Student: The target is a PadR N-terminal domain-containing transcription regulator from Bacillota.

Target sequence: MKEQITRRIFNGLIYVHILHHGNIGEFYGSWMIEELKEHGYNISPGTLYPLLKSMVEENLIEKEDRNVNGKIRKYYKTTQKGNKLLFELKNNLKELFNDIELQ

Starting nanobody: EVQLVESGGGLVQPGGSLTLSCAASGSTSRINNMAWYRQAPGKKRELVAGISANLMAFYMDSVKGRFTISRDNAKNSVYLQMNSLRAEDTAVYYCTAELYSPRKISVKDYWGQGTLVTVSS

This is the structural model for those sequences.
């Protein structure tokens, strides 16, 4: 098995998870780490936070700082551009599943 | 269970306008995203526009600036205002709804039966 190819697919699917959770609500970084772990994605904070930063820079998600019990916490939501990408990615996945007959 | 019923399709001249409607019924309190898709003869079904429960709309490039998606959460309805219609907009238009899925990314949507839009001189 080519471990590098598998890792690239995993990293690509993490974007779909982030966009999805930002579409249905909002999330913060440590919550997303635990959510991804439940789906079998062991991602470190050192990997996740730069990825979230780049997604904010690309206007796929937006962040809002909130004062939570005296500490600033960064909340993320998916933008209109991000929702468009989420729908496009989900459609691409549906087409792949149909082509290889996964169900 | 969610049921979707589209209406408003018909024959229109190029440059004309139509408004499509889609009413949702059943377990509607869990609806998150709603969208319009279309399928032209001999072509794959394609996304047209979508709108979230928070009324955040997006459009595919082929319709941006001509089509407007809107949503009335109280009536569980979504609308597509189509202006400046072209022959290439001829298609069966489908309304879709996606339920909230906090633990799994759903690729299953509820679909209406479709409504035919024909743009022809």
């Amino acid at each position: 098995m080519k471990e590098q190819i598998t890792r690239r697919i995993f990293n690509g699917l993490i974007y779909v998870h982030i966009l999805h959770h930002g579409n249905i609500g909002e999330f913060y970084g440590s919550w997303m780490i635990e959510e991804l772990k439940e789906h079998g994605y062991n991602i470190s904070p050192g990997t996740l936070y730069p990825l979230l930063k780049s997604m904010v820079e690309e206007n796929l998600i937006e962040k809002e700082d909130r004062n939570v019990n005296g500490k600033i916490r960064k909340y993320y939501k998916t933008t209109q551009k991000g929702n468009k990408l989420l729908f496009e990615l989900k459609n691409n996945l549906k087409e792949l599943f149909n082509d290889i007959e996964l169900q | 269970e969610v049921q979707l019923v589209e209406s408003g399709g018909g024959l229109v001249q190029p440059g004309g306008s139509l408004t499509l409607s889609c009413a949702a019924s059943g377990s509607t309190s869990r609806i998150n995203n709603m969208a319009w898709y279309r399928q032209a003869p001999g072509k794959k079904r394609e996304l047209v526009a979508g709108i979230s429960a928070n009324l955040m709309a997006f459009y595919m490039d082929s319709v941006k600036g001509r089509f407007t998606i809107s949503r009335d959460n109280a009536k569980n309805s979504v609308y597509l205002q189509m202006n400046s219609l072209r022959a290439e907009d001829t298609a069966v238009y489908y309304c879709t709804a996606e339920l909230y899925s906090p633990r799994k990314i759903s690729v299953k949507d509820y679909w209406g039966q479709g409504t035919l839009v024909t743009v022809s001189s």

Every structure and binding outcome here comes from prediction, and none from measurement.

Counting sequentially along each chain, p.Phe58Tyr changes a CDR2 residue that lies against target Asn83, Lys84 and Phe87. Is it true, as my colleague thinks, that this variant binds more poorly than the start?

Tutor: Yes, it is predicted to bind far more poorly, with no reliable placement on the target. Tyrosine adds only a hydroxyl, so the ring may occupy a snug site with no room for a polar tip. The start remains the working design.

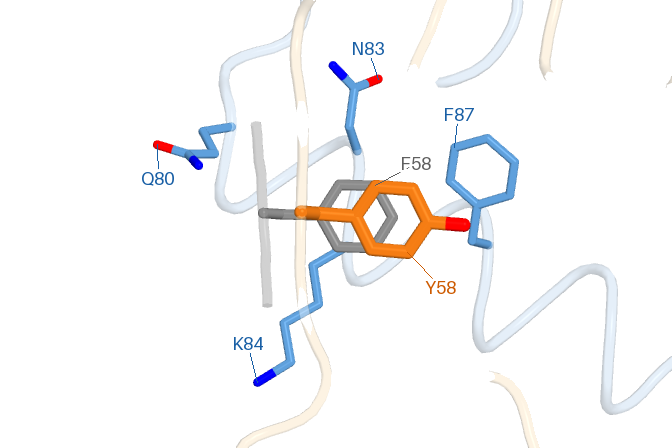
Binder p.Phe58Tyr beside target Gln80, Asn83, Lys84 and Phe87, with the old side chain gray, the new one orange and target residues blue. The close-ups each come from a single predicted structure, whose polar contacts are dashed; the text counts only contacts that most of the models share.

Student: In CDR3, Tyr100 rests on target Ile24, and Lys104 grazes target His20. Does binding get worse or better with p.Tyr100Leu and p.Lys104Arg?

Tutor: Better, most likely, and both enter the working design. In the model, Leu100 keeps the Ile24 contact, while Arg104 also leans on Ile24 and makes a backbone hydrogen bond to His20. Binder Ala35 now meets target Phe87, though binder Ser101 and Arg103 lose backbone bonds. Fuller cover of the hydrophobic Ile24 may explain the gain, but neither mutation can be credited alone.

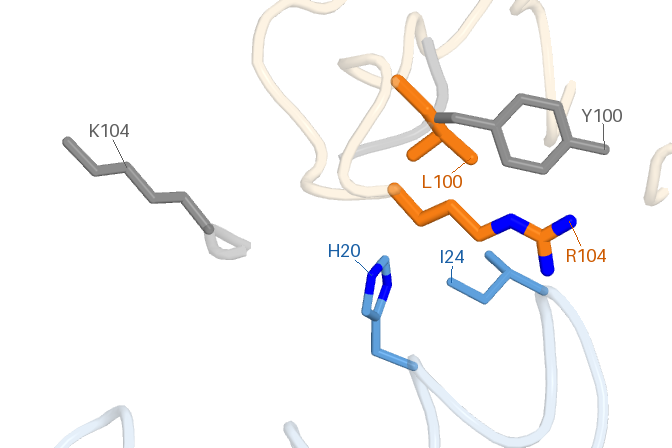
Binder p.Tyr100Leu and p.Lys104Arg near target His20 and Ile24, with the old binder laid onto the new pose.

Student: Asn32 in CDR1 hydrogen-bonds to target Asn23, and binder Phe58 still covers its patch. What happens to affinity with p.Asn32Met and p.Phe58Ser?

Tutor: Predicted affinity falls sharply, and no dependable complex emerges. Methionine cannot replace the amide's hydrogen bonding, and serine offers little of the ring's surface, so either could be responsible.

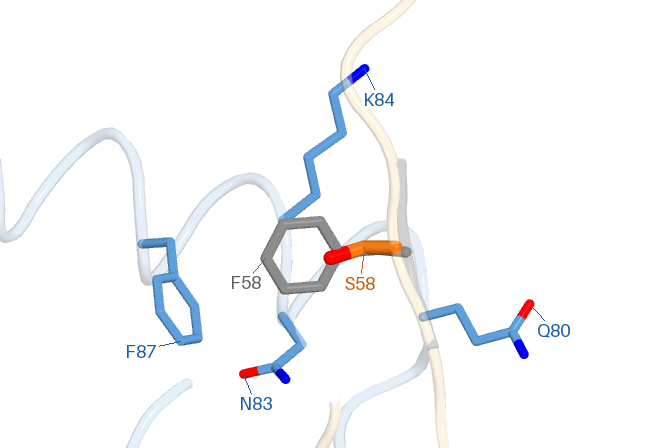
Binder p.Phe58Ser near target Gln80, Asn83, Lys84 and Phe87, laid onto the earlier design's pose.

Student: In CDR1, Asn33 bonds to target Asn23, and both it and Ala35 touch target Phe87. True or false: the variant with p.Asn33Phe and p.Ala35Arg binds less tightly than the working design.

Tutor: True, it is expected to bind much less tightly. Its position on the target is uncertain, but two larger side chains would plausibly crowd Phe87.

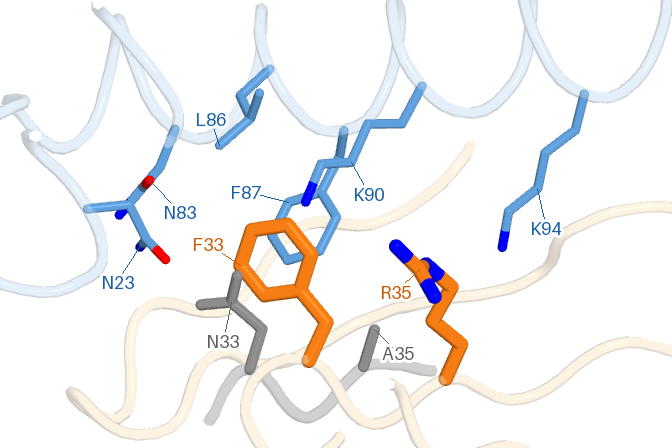
Binder p.Asn33Phe and p.Ala35Arg among target Asn23, Asn83, Phe87 and Lys90.

Student: Take p.Asn32Ile with p.Phe58Glu, again replacing the amide on target Asn23 and the ring beside target Phe87. Does this variant bind less well?

Tutor: Yes, far less well by prediction, with no credible binding mode. Glutamate might seem a partner for target Lys84, but a charge probably suits this packing site poorly. Removing the binder's Asn32 amide may also contribute.

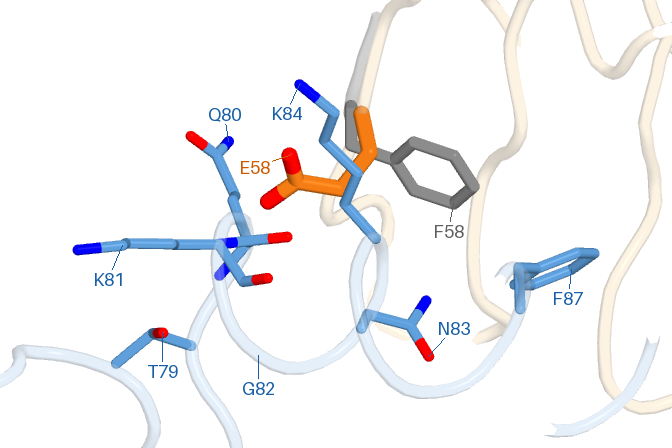
Binder p.Phe58Glu near target Asn83, Lys84 and Phe87, laid onto the earlier design's pose.

Student: Ala57 in CDR2 makes a backbone hydrogen bond to target Gln80. Say we introduce p.Ala57Arg. Gain, loss, or no real change?

Tutor: A large predicted loss, and the binder finds no clear seat. Arginine has the same backbone groups, so that bond doesn't explain the result. Its bulk or charge may be the obstacle.

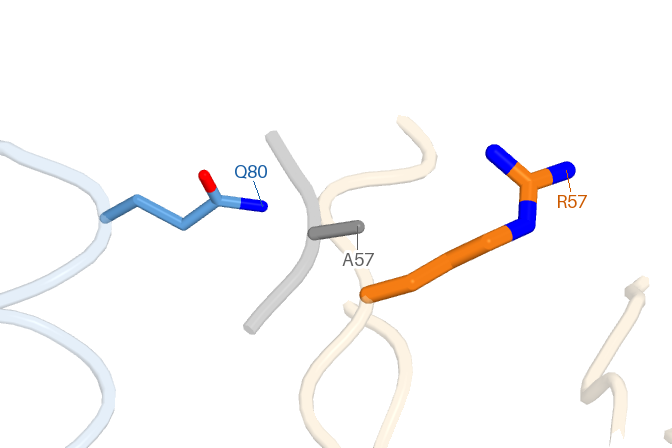
Binder p.Ala57Arg beside target Gln80.

Student: Binder Leu100 sits on target Ile24. My colleague thinks p.Leu100Asp weakens binding. What is your opinion?

Tutor: The prediction agrees with your colleague. Asp100 hardly reaches Ile24, and binder Arg104 lets go of target His20 and Ile24, although binder Arg103 and Ile105 pick up contacts. A short, charged side chain is probably a poor match for isoleucine's hydrocarbon.

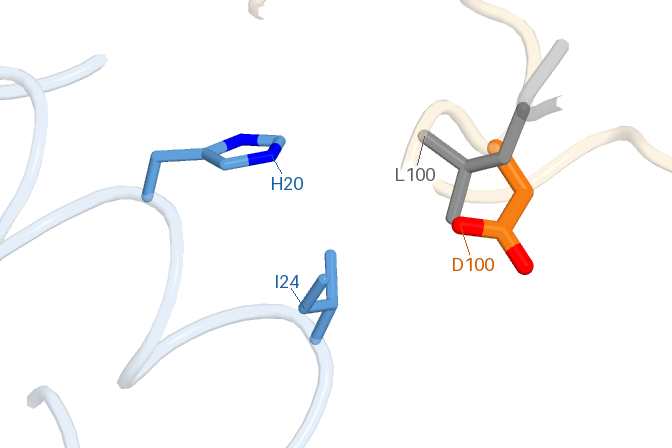
Binder p.Leu100Asp beside target His20 and Ile24.

Student: At that same Ile24 contact, does binding get worse or better with p.Leu100Phe?

Tutor: Worse, the model suggests. Phe100 still meets Ile24, and some contacts return elsewhere, but binder Arg104 no longer rests on Ile24. Leucine may share that surface more easily than a rigid ring does.

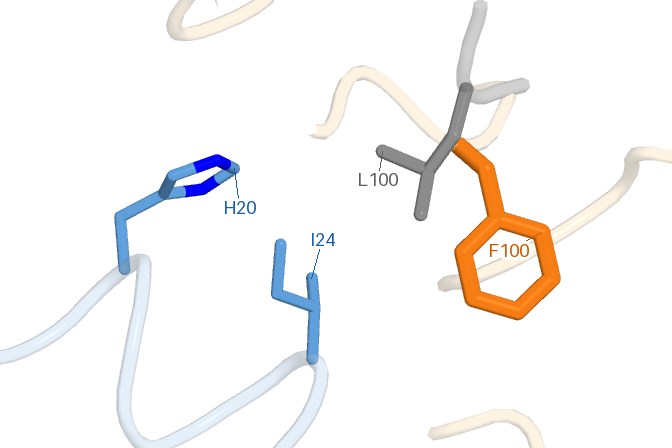
Binder p.Leu100Phe beside target His20 and Ile24.

Student: Ser52 in CDR2 skims target Asn23 and Asn83, while Glu98 in CDR3 forms a salt bridge with target Lys90. What happens to affinity with p.Ser52Arg and p.Glu98Asp?

Tutor: Computed affinity falls steeply, leaving no trustworthy contacts to inspect. Arginine may be too large for its site, or the shorter aspartate may struggle to reach Lys90.

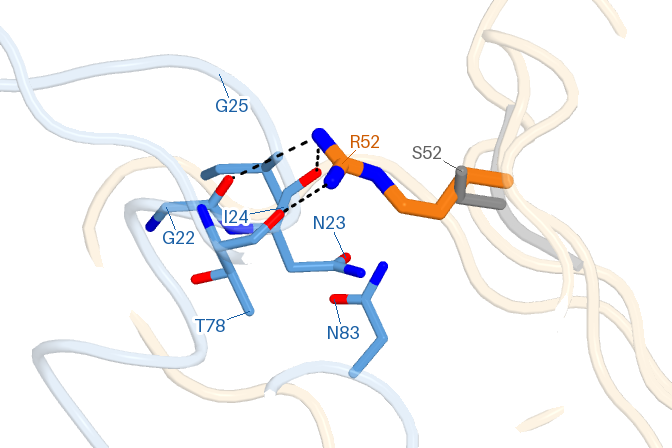
Binder p.Ser52Arg near target Asn23, Ile24, Thr78 and Asn83.

Student: Binder Ser101 has no consistent partner, whereas Phe58 has target Asn83, Lys84 and Phe87. True or false: p.Phe58Leu with p.Ser101Gly loosens binding.

Tutor: True, predicted binding is far weaker, and the docking is unresolved. Leucine is hydrophobic but lacks the broad, flat face that this patch may need. The glycine's share cannot be separated here.

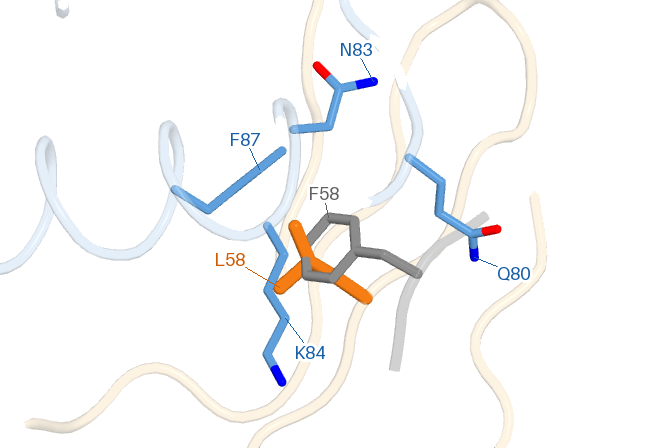
Binder p.Phe58Leu near target Gln80, Asn83, Lys84 and Phe87.

Student: Now p.Ser101Gly comes with p.Ile105Gly, at a CDR3 residue that only brushes target His20. Does this variant bind less well than the working design?

Tutor: No, it is predicted to bind far better, and both mutations are kept. Gly101 has no regular partner either, but Gly105 takes over from Arg104 in making a backbone hydrogen bond to His20. Binder Tyr37, Tyr59 and Met60 gain contacts with target Asn91, Lys84 and Glu88, respectively. Glycine permits backbone shapes that other residues resist, so the pair may let the loop, and with it the whole binder, settle better.

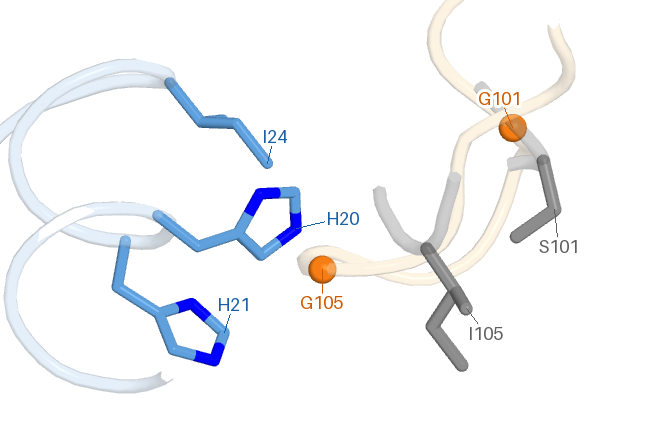
Binder p.Ser101Gly and p.Ile105Gly with target His20, His21 and Ile24.

Student: Say we introduce p.Ser52Tyr, where serine lightly touches target Asn23 and Asn83. Gain, loss, or no real change?

Tutor: A large computed loss. Tyr52 presses against Asn23, but binder Asn33 loses its hydrogen bonds to Asn23 and Asn83, and binder Ala35 leaves target Phe87. The big ring seems to displace CDR1, which new framework contacts from Lys44 and Leu47 apparently cannot offset.

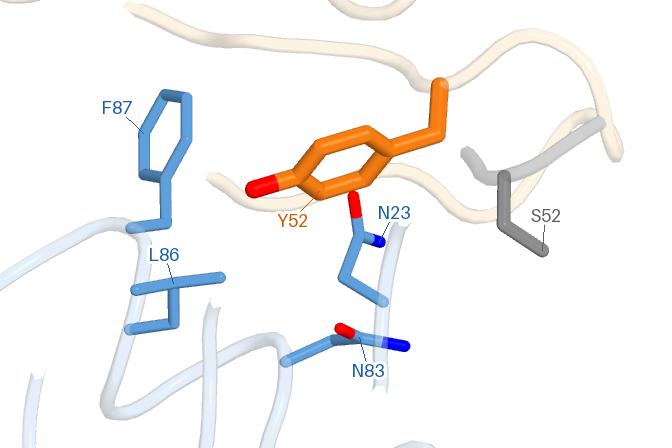
Binder p.Ser52Tyr near target Asn23, Asn83, Leu86 and Phe87.

Student: Binder Asn33 holds those two asparagines and touches Phe87. Binder Arg104 now bonds to the backbone of target Glu26 and lies on target Trp31. Is my colleague right to expect poorer binding from p.Asn33Tyr with p.Arg104Phe?

Tutor: Yes, much poorer in the prediction, which yields no convincing complex. Tyrosine is unlikely to reproduce the compact amide's bonds, and phenylalanine's side chain cannot donate one to Glu26. Either change could account for it.

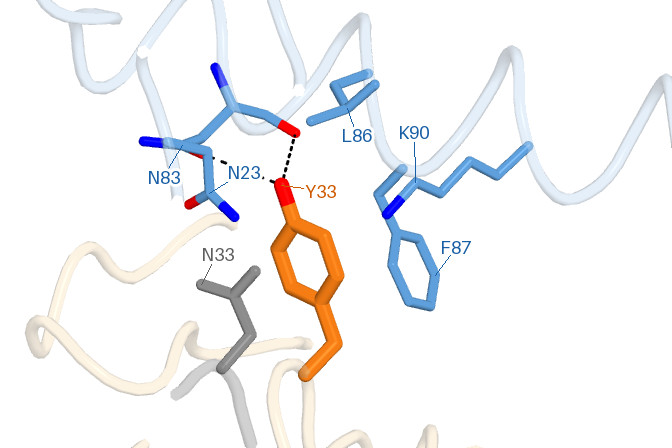
Binder p.Asn33Tyr among target Asn23, Asn83, Phe87 and Lys90.

Student: Returning to binder Ser52 and its faint contact with target Asn23 and Asn83, does binding get worse or better with p.Ser52His?

Tutor: Better, according to the model, and it joins the working design. His52 hydrogen-bonds to the backbone of Asn23 while CDR1 keeps its contacts, although the salt bridge from binder Asp109 to target Lys94 goes. Histidine seems long enough to reach the target, yet compact enough to avoid tyrosine's disruption.

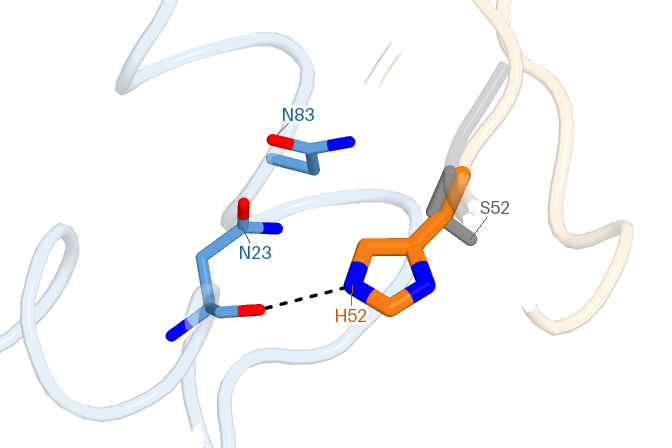
Binder p.Ser52His beside target Asn23 and Asn83.

Student: What happens to affinity when p.Phe58Gln and p.Glu98Leu replace the ring against target Phe87 and the acid paired with target Lys90?

Tutor: Expected affinity drops a long way, with no well-defined bound arrangement. Aromatic packing and a salt bridge are given up together, so their separate costs are unknown.

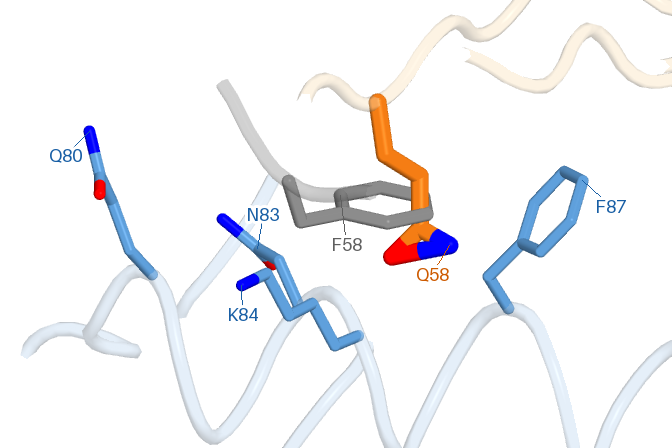
Binder p.Phe58Gln near target Gln80, Asn83, Lys84 and Phe87.

Student: Binder Asn32 bonds to target Asn23, and binder Arg104 engages target Glu26 and Trp31. True or false: the variant with p.Asn32Ser and p.Arg104Ser binds less tightly.

Tutor: True, far less tightly as modelled. Ser32 merely grazes target Ile24, and Ser104 scarcely reaches target His21, Trp31 and Glu35. Binder Ala35 also loses target Phe87, and binder Tyr37 its hydrogen bond to target Asn91. Serine is polar but probably too short to stand in for either residue.

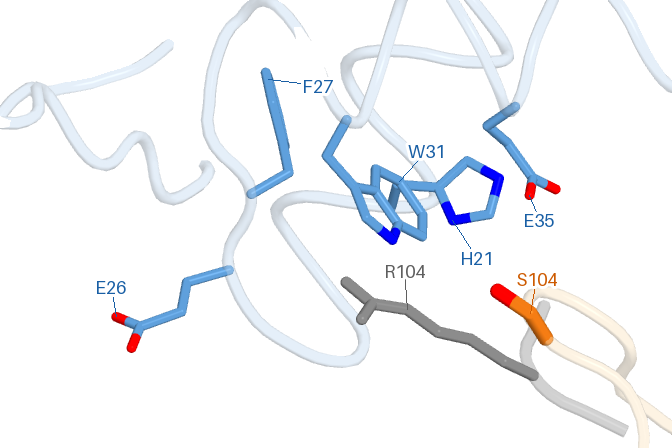
Binder p.Arg104Ser near target His21, Glu26, Trp31 and Glu35.

Student: Met56 in CDR2 rests on target Thr79 and Gln80, and binder Gly105 has its backbone bond to target His20. Does the variant with p.Met56Gln and p.Gly105Leu bind less well?

Tutor: No, about as well by prediction, and the working design is unchanged. Leu105 keeps the bond and adds packing against target His21 and Trp31, and binder Asp109 regains target Lys94. However, Gln56 makes only slight contact with Gln80, and binder Arg104 loses target Glu26 and Trp31. Gains and losses may cancel.

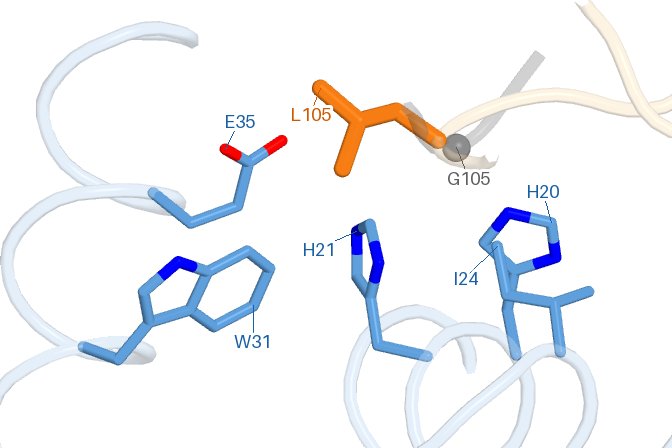
Binder p.Gly105Leu near target His20, His21 and Trp31.

Student: Say we combine p.Asn33Leu, at the residue touching target Asn23, Asn83 and Phe87, with p.Gly105Ile at the His20 contact. Gain, loss, or no real change?

Tutor: A large predicted loss, without a reliable orientation on the target. Leucine cannot make Asn33's side-chain hydrogen bonds, and isoleucine, branching close to the backbone, may constrain CDR3. Both could matter.

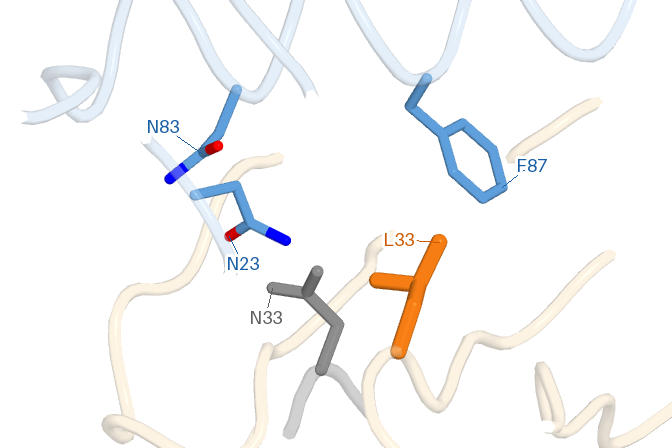
Binder p.Asn33Leu beside target Asn23, Asn83 and Phe87.

Student: Which design ranks best overall?

Tutor: The one carrying p.Ser52His, p.Tyr100Leu, p.Ser101Gly, p.Lys104Arg and p.Ile105Gly. It is predicted to bind far better than the start, and its interface is modelled with confidence.

Its sequence: EVQLVESGGGLVQPGGSLTLSCAASGSTSRINNMAWYRQAPGKKRELVAGIHANLMAFYMDSVKGRFTISRDNAKNSVYLQMNSLRAEDTAVYYCTAELLGPRRGSVKDYWGQGTLVTVSS

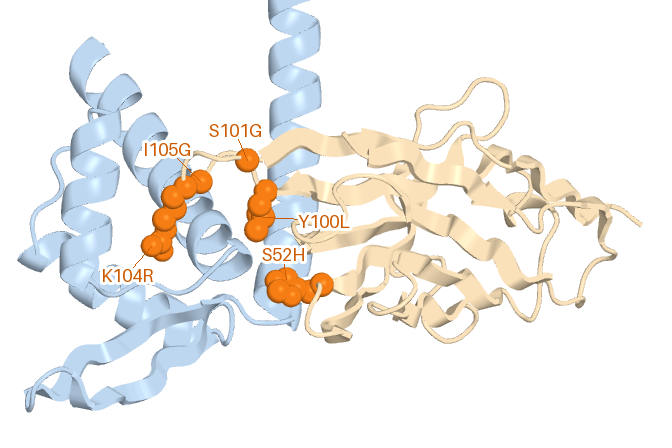
The whole final complex, with the target pale blue, the binder pale orange and side chains that differ from the start as orange spheres.

Student: So what does this target want from a binder?

Tutor: The predictions favor phenylalanine at binder position 58, against target Asn83, Lys84 and Phe87. Every variant replacing it fares far worse, though only tyrosine appears alone. They also favor compact hydrogen-bonding side chains around target Asn23, supplied by Asn32, Asn33 and His52, along with small alanines at 35 and 57.

In CDR3, they favor leucine at 100 on target Ile24, glutamate at 98 for target Lys90, and arginine at 104 reaching target Glu26 and Trp31. Glycines at 101 and 105 do well together, with the backbone at 105 bonding to target His20, although leucine there is tolerated alongside Gln56. Support for binder positions 32, 33, 35, 98, 101, 104 and 105 comes from paired mutations, so it is less certain.

The predictions argue against swapping the CDR1 amides for hydrophobic side chains, putting aspartate or phenylalanine at 100, and adding as much bulk as tyrosine at 52 or arginine at 57.